Engineer: The target is a cytokinin riboside 5'-monophosphate phosphoribohydrolase from Lactobacillaceae: MKISSIGVFMGSQSGNDPQYIEAAEELGKRIALKKIKLVFGAGKDGLMGATARSAMEAGGSVLGISPRNLAEEAVEASEITQLIEVNTMTDRKQLLMDNSDVFIVLPGGFGTLEEIAQVISWSKIHLHDKPLALFNVNGFYDKFWAWLNEVYEDGFVSEHDMRCIQMFDSIDAMFEYLENFEG

The starting design is a 66-residue minibinder: SKEEEEKELMEEFKELMEEQDELAKEYRKAKGNGEDVDELFQAFMANLDDVVEVMQQLMEVMFNDN

Co-folded model of the target and the binder:
Amino acid sequence: MKISSIGVFMGSQSGNDPQYIEAAEELGKRIALKKIKLVFGAGKDGLMGATARSAMEAGGSVLGISPRNLAEEAVEASEITQLIEVNTMTDRKQLLMDNSDVFIVLPGGFGTLEEIAQVISWSKIHLHDKPLALFNVNGFYDKFWAWLNEVYEDGFVSEHDMRCIQMFDSIDAMFEYLENFEG
Amino acid sequence: SKEEEEKELMEEFKELMEEQDELAKEYRKAKGNGEDVDELFQAFMANLDDVVEVMQQLMEVMFNDN
């Protein structure tokens, strides 16, 4: 599958481990060098800001989608390639999904968890069949992944739901998965 | 207890996921028939909000408990 855009879900804070920022910067750089558009929630701080800034510094294209009521938390329009403002969080979720061929998830909090759940659930109503890769920076997603597999084994999450999500320890492995995904 | 709270949350999670699957089937059927899906979509999104809340509570009980 040729990938034109990657939606990245991630925390608005940097977290307690410098590897999170390093991973965000490397990911942004790698997306840009592959000539792929970075799509994100337009946050200026933390991992969001680091990823977008790194992609721009590497000469890449960056699309930010910001809810109008959170404009103070967003990057300036001049800092990225394109900034789209929307009126509701539902519209933001829709545009993030519509503008992304595939998804990568960096460390984050409950907002990131919500975005993961949205990608999985929206596949059930055929709004998309797009893959999501968890970037397991320093084991950040180990416990979540173990839990998700337990609920799958217990029958609370379907095989279809699990086909769209996978966890990786390296950027190279994620790109290989996403490029070869068969929906 | 922590163990009892986790079991209650997992049962709630199971019920929400079964509801999500039912709502998804209704949505796809209505959409395929060319029917208005706004109410079904809103119900689906309300269910998703509940799923996320239970997932957050499960993560807190399983990984952040003292």

Where does it sit?

Analyst: Its two helices lie across target helix residues from F110 to I125 and from K143 to V151, plus loop residues F156 and V157. The site mixes hydrophobic side chains, such as W122, I125 and W147, with polar ones, such as E114, Q118, S121 and K124. However plausible they sound, all the structures and binding effects here are computed, not measured.

Engineer: The first step is L48F/E60V, on the binder's second helix. L48 rests against target A117 and Q118, and E60 against F110. Is that bad news for binding?

Analyst: No, the prediction is neutral, so the starting design stays. F48 extends its reach to target E114 and S121, and V60 still meets F110. Binder Q56 gains a hydrogen bond to the F110 backbone, while Q20 loses one to K124. The gains and losses may cancel.

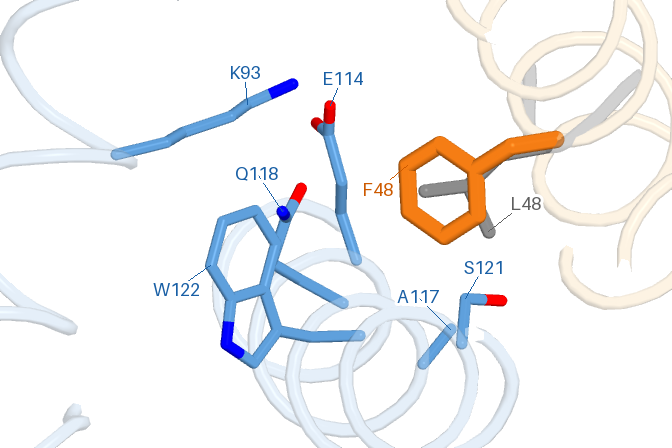
L48F among target E114, A117, Q118 and S121, with the old side chain gray, the new one orange and target residues blue. The close-ups each come from a single predicted structure, whose polar contacts are dashed; a bond that most other predictions lack is treated as absent in the text.

Engineer: Take F13H/A24I, on the first helix. F13 sits against target W147, V151 and V157, and A24 against K124. Is this variant likely to gain or lose affinity?

Analyst: Likely to lose a great deal, and it is dropped. The prediction finds no reliable way to place the binder, so there are no new contacts to read. Polar histidine may suit that hydrophobic patch poorly, or isoleucine may crowd K124. The two swaps can't be separated.

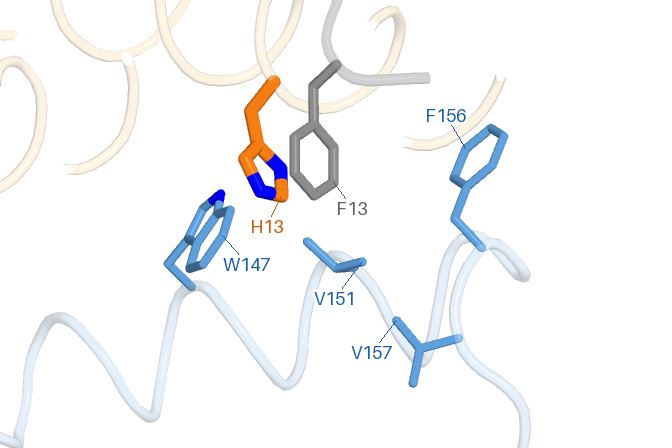
F13H with target W147, V151, F156 and V157.

Engineer: Binder M45 leans on target W122. Compare M45E with the starting design: which should bind more tightly?

Analyst: The M45E variant, by prediction, and it becomes the best design so far. E45 forms a salt bridge with target K93 and a hydrogen bond with W122, and binder Q20 picks up a hydrogen bond to S121. Tryptophan has a ring NH to donate, and with a lysine nearby, a carboxylate probably suits this spot better than methionine does.

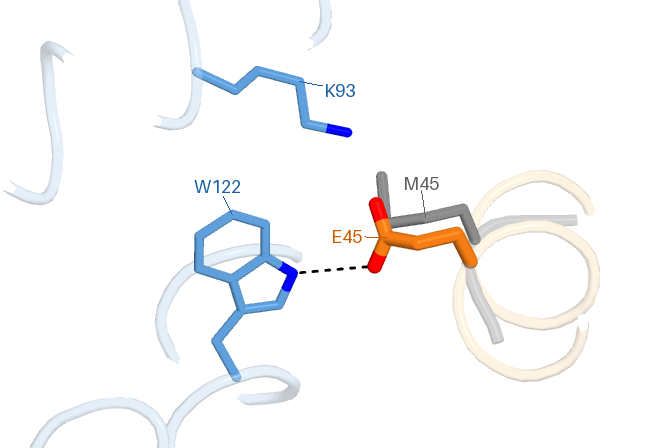
M45E beside target K93 and W122.

Engineer: Now M62W, where the methionine lies against target W147. Does binding suffer?

Analyst: Yes, predicted binding falls, so M62 stays. W62 still touches W147, but binder M59 loses its contact with that ring. The bulky indole may displace a useful neighbor without adding a partner of its own.

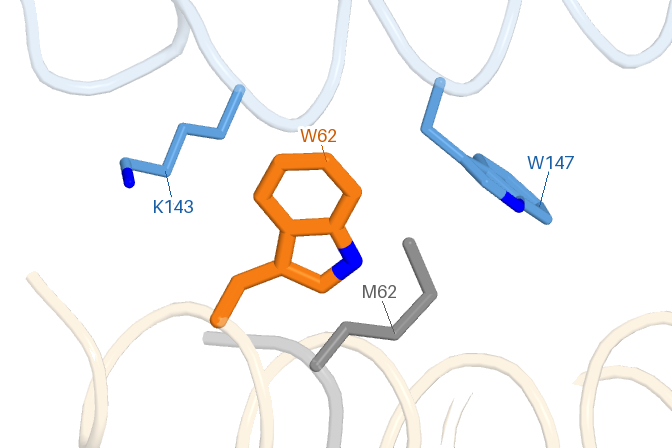
M62W near target K143 and W147.

Engineer: Binder F44 contacts target S121 and I125. Would you expect F44Y to gain or lose affinity?

Analyst: I'd expect a gain, and the swap is carried forward. Y44 keeps both contacts, reaches K124, and hydrogen-bonds to the side chain and backbone of S121. Binder L48 comes away from Q118, while E60 settles against F110. The likely benefit is a hydroxyl that finds polar partners while the ring goes on packing.

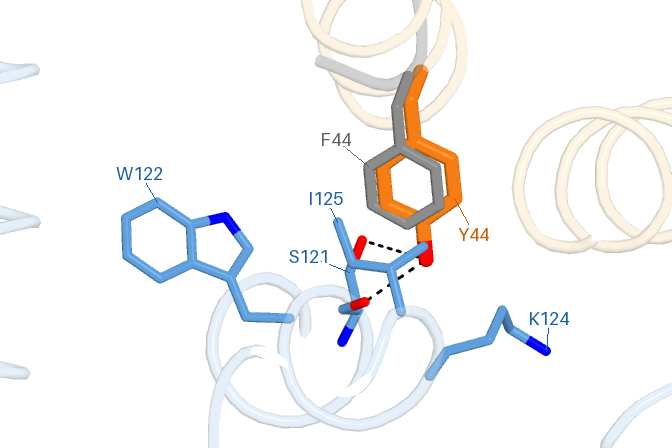
F44Y with target S121, W122, K124 and I125.

Engineer: Next is E18K/L48N. Binder E18 only grazes target F156, and L48 now rests on A117 and S121. Which is tighter, this variant or the best design so far?

Analyst: The variant is predicted to be tighter, and both swaps stay. K18 has no lasting contact with the target, and N48 only brushes A117, Q118 and S121. Binder Q56 gains a hydrogen bond to the F110 backbone, but that also appeared with L48F/E60V, which brought no benefit. The contacts don't really explain the gain, and neither swap can take the credit alone.

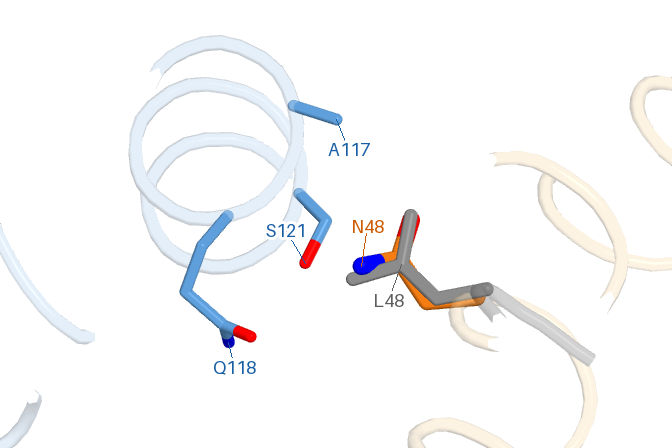
L48N facing target A117, Q118 and S121.

Engineer: Consider Y27H/M55A/F63M. Binder Y27 covers target I125, M55 meets L113 and W147, and F63 lies along K143. Honestly, is this bad news for binding?

Analyst: Yes, the modelled binding suffers badly, and all three are discarded. H27 and A55 keep the same partners, while M63 shifts to F140. Binder K14 gains a salt bridge with D154 and Q56 reaches L113, but M10 loses V151, A24 loses K124 and M59 loses W147. Smaller side chains may leave the hydrophobic surface loosely covered, though the loss can't be pinned on one swap.

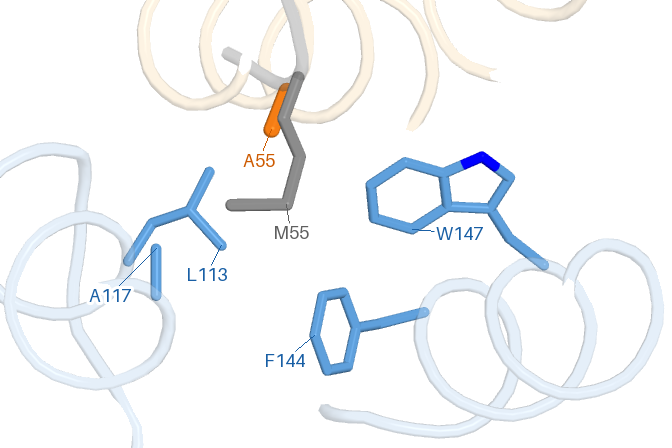
M55A with target L113, A117, F144 and W147.

Engineer: Binder K31 has no regular partner on the target. Is K31R likely to gain affinity or lose it?

Analyst: Likely neither; affinity probably holds, and K31 remains. R31 just skims target I125, H126 and L127. The charge is unchanged, and such glancing contact presumably adds little.

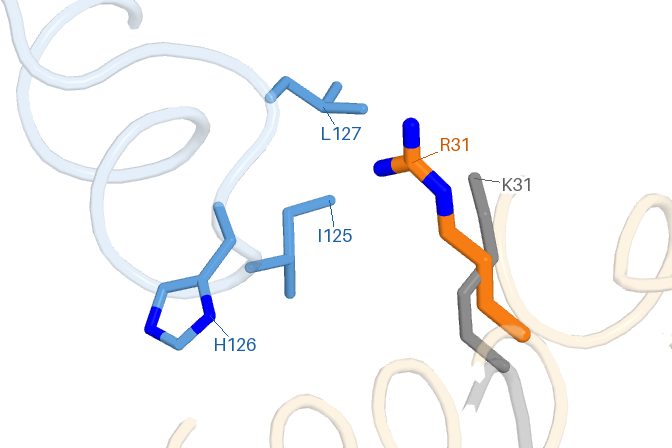
K31R near target I125, H126 and L127.

Engineer: Binder F41 sits against target I125. Between F41Y and the best design so far, which binds more tightly?

Analyst: The best design so far, according to the prediction, so F41 is kept. Y41 holds on to I125 and hydrogen-bonds to W122, but binder E45 loses its own bond to that tryptophan. The D21 salt bridge with target K124 and the M59 contact with W147 also go, despite new salt bridges from binder K14 to E150 and D154. The hydroxyl may compete with E45 and shift the binder, so a new hydrogen bond can cost more than it brings.

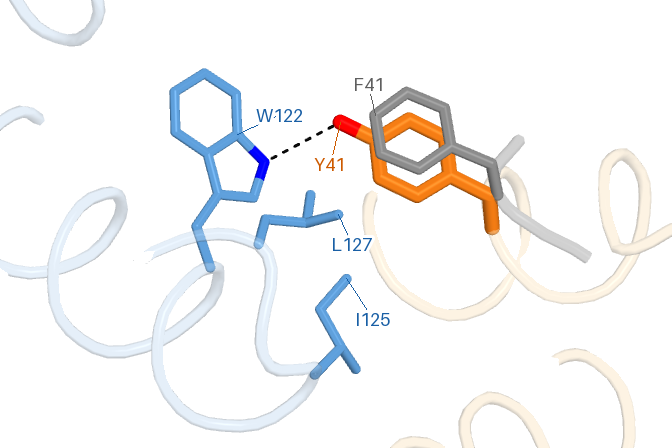
F41Y beside target W122, I125 and L127.

Engineer: Then comes Y44F. Binder Y44 currently touches target S121 and I125 and hydrogen-bonds to the S121 backbone. Does the reversal hurt?

Analyst: Yes, binding is predicted to weaken, and tyrosine stays. F44 touches the same two residues but cannot make the hydrogen bond. With the swap now seen in both directions, the hydroxyl is very likely what makes the difference.

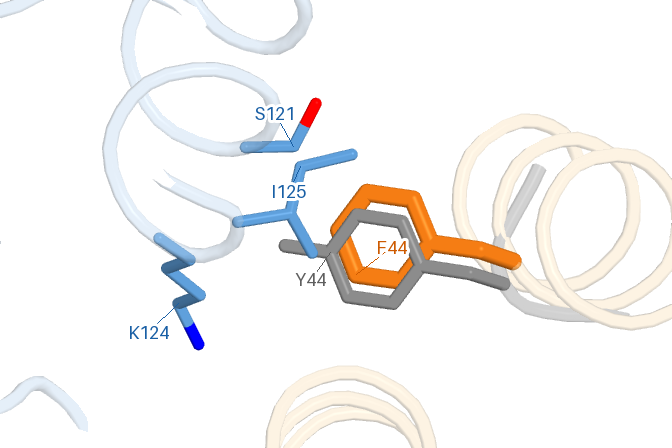
Y44F with target S121, K124 and I125.

Engineer: Assess E60A/M62I/F63Q. Binder E60 hardly reaches target F110, M62 rests on W147, and F63 on K143. Is a gain or a loss of affinity more likely?

Analyst: A gain is predicted, and all three join the best design so far. A60 and Q63 make only faint contact with F110 and K143, respectively. I62 touches both K143 and W147, and binder M59 now reaches F144. Compact isoleucine may leave M59 room that tryptophan did not, but no variant isolates its contribution.

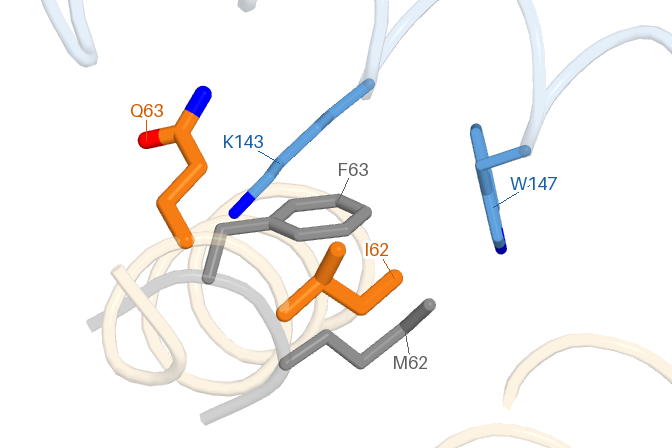
M62I and F63Q beside target K143 and W147.

Engineer: Binder E6 makes no consistent contact with the target. Which should be tighter, E6L or the best design so far?

Analyst: Neither; they look equivalent in the prediction, so E6 stays. L6 doesn't engage the target either, and a hydrophobic side chain presumably has little to offer without a surface to cover.

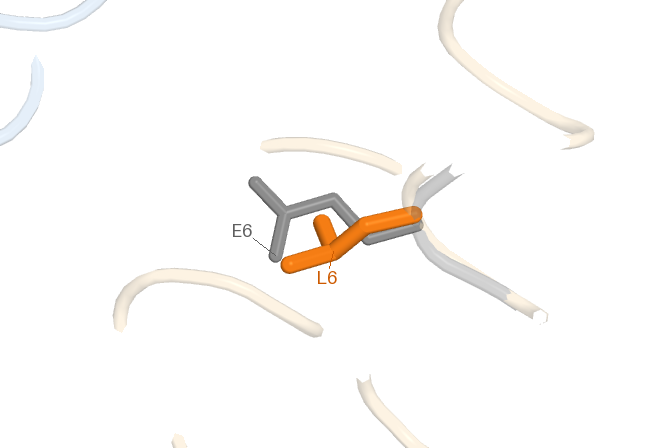
E6L, with no target residue close enough to be drawn.

Engineer: What about E45Q/Q56M? Binder E45 now hydrogen-bonds to target Q118 and W122, while Q56 lies against F110 and bonds to its backbone. Is that trouble for binding?

Analyst: Yes, computed binding drops, and the pair is set aside. Q45 keeps the bond to W122 but not the one to Q118. M56 keeps the packing on F110 but has no side-chain donor for its backbone. Either lost hydrogen bond, or the missing charge at 45, could be responsible.

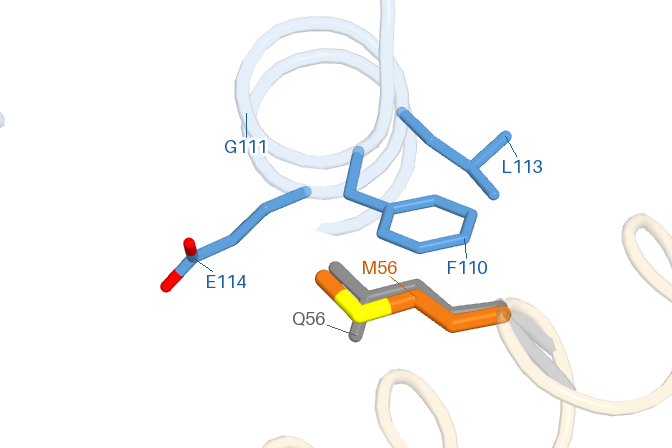
Q56M with target F110, G111, L113 and E114.

Engineer: Take F13W/R28W. Binder F13 contacts target W147 and V151, and R28 lies over I125 and H126 with a hydrogen bond to the K124 backbone. Is affinity likely to rise or fall?

Analyst: Likely to fall, so neither swap is adopted. Both tryptophans keep the old packing partners, and W28 bonds to the I125 backbone in place of K124's. Binder F41 even reaches L127, and A60 meets F110. The contacts give no clear reason for the loss, though the larger rings may fit less comfortably.

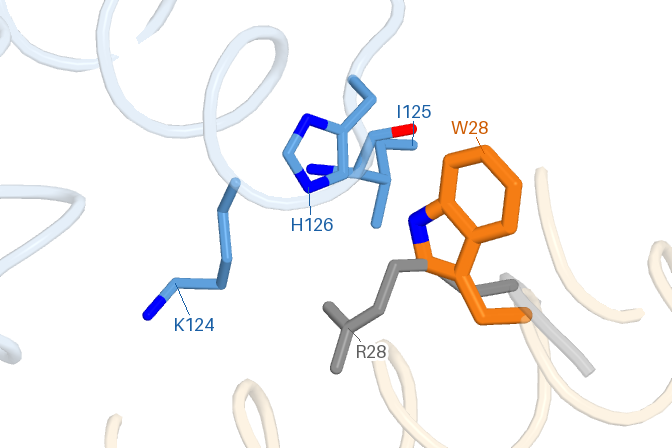
R28W near target K124, I125 and H126.

Engineer: Binder D38 has no stable contact with the target. How does D38A compare with the best design so far?

Analyst: They are predicted to bind about equally, and D38 is retained. A38 also stays clear of the target, which is probably why removing the charge matters so little.

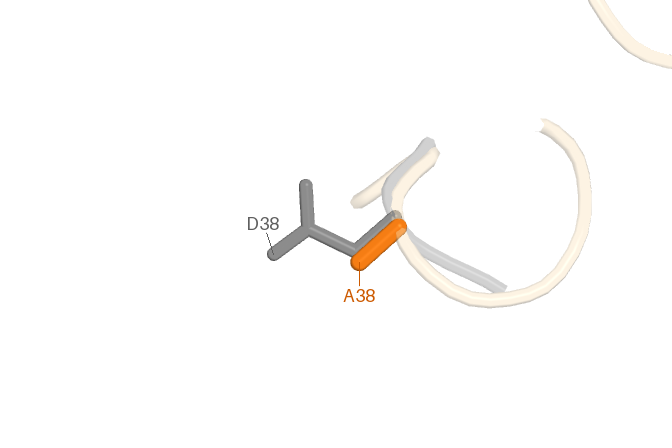
D38A, with no target residue near enough to show.

Engineer: Which design comes out best overall?

Analyst: The one carrying E18K/F44Y/M45E/L48N/E60A/M62I/F63Q. Its interface is modelled with confidence, and its predicted binding is far better than the starting design's.

Its sequence is: SKEEEEKELMEEFKELMKEQDELAKEYRKAKGNGEDVDELFQAYEANNDDVVEVMQQLMAVIQNDN

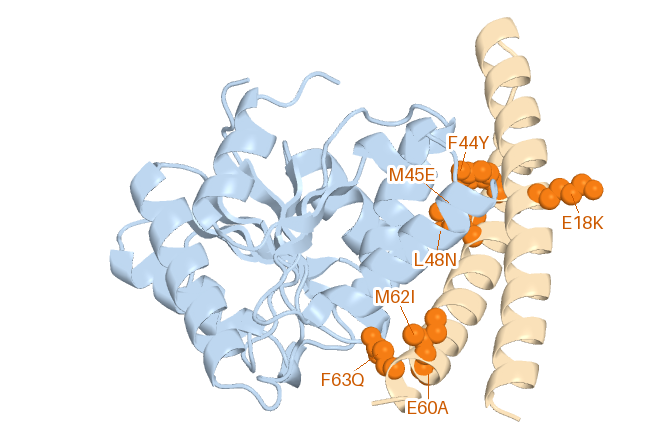
The whole final complex, with the target pale blue, the binder pale orange and side chains that differ from the start as orange spheres.

Engineer: So what does this target want from a binder?

Analyst: The predictions favor hydrophobic side chains around target W147, supplied by binder M10, F13, M55, L58, M59 and I62, and aromatic rings over target I125, from Y27, F41 and Y44. They also favor well-placed polar groups. The clearest cases are tyrosine at 44, bonding to target S121, and glutamate at 45, bonding to Q118 and W122. The final model also has binder D21 paired with target K124, R28 bonded to the K124 backbone and Q56 to the F110 backbone. Large hydrophobic residues seem unnecessary at binder positions 48 and 63, and the swaps at 6, 31 and 38 make little difference.

The predictions argue against tryptophan at 62 and tyrosine at 41, where it appears to take W122 from E45. On the weaker evidence of combined swaps, they also discourage replacing F13 with histidine or tryptophan, shrinking Y27 and M55, and giving up the hydrogen bonds of E45 and Q56.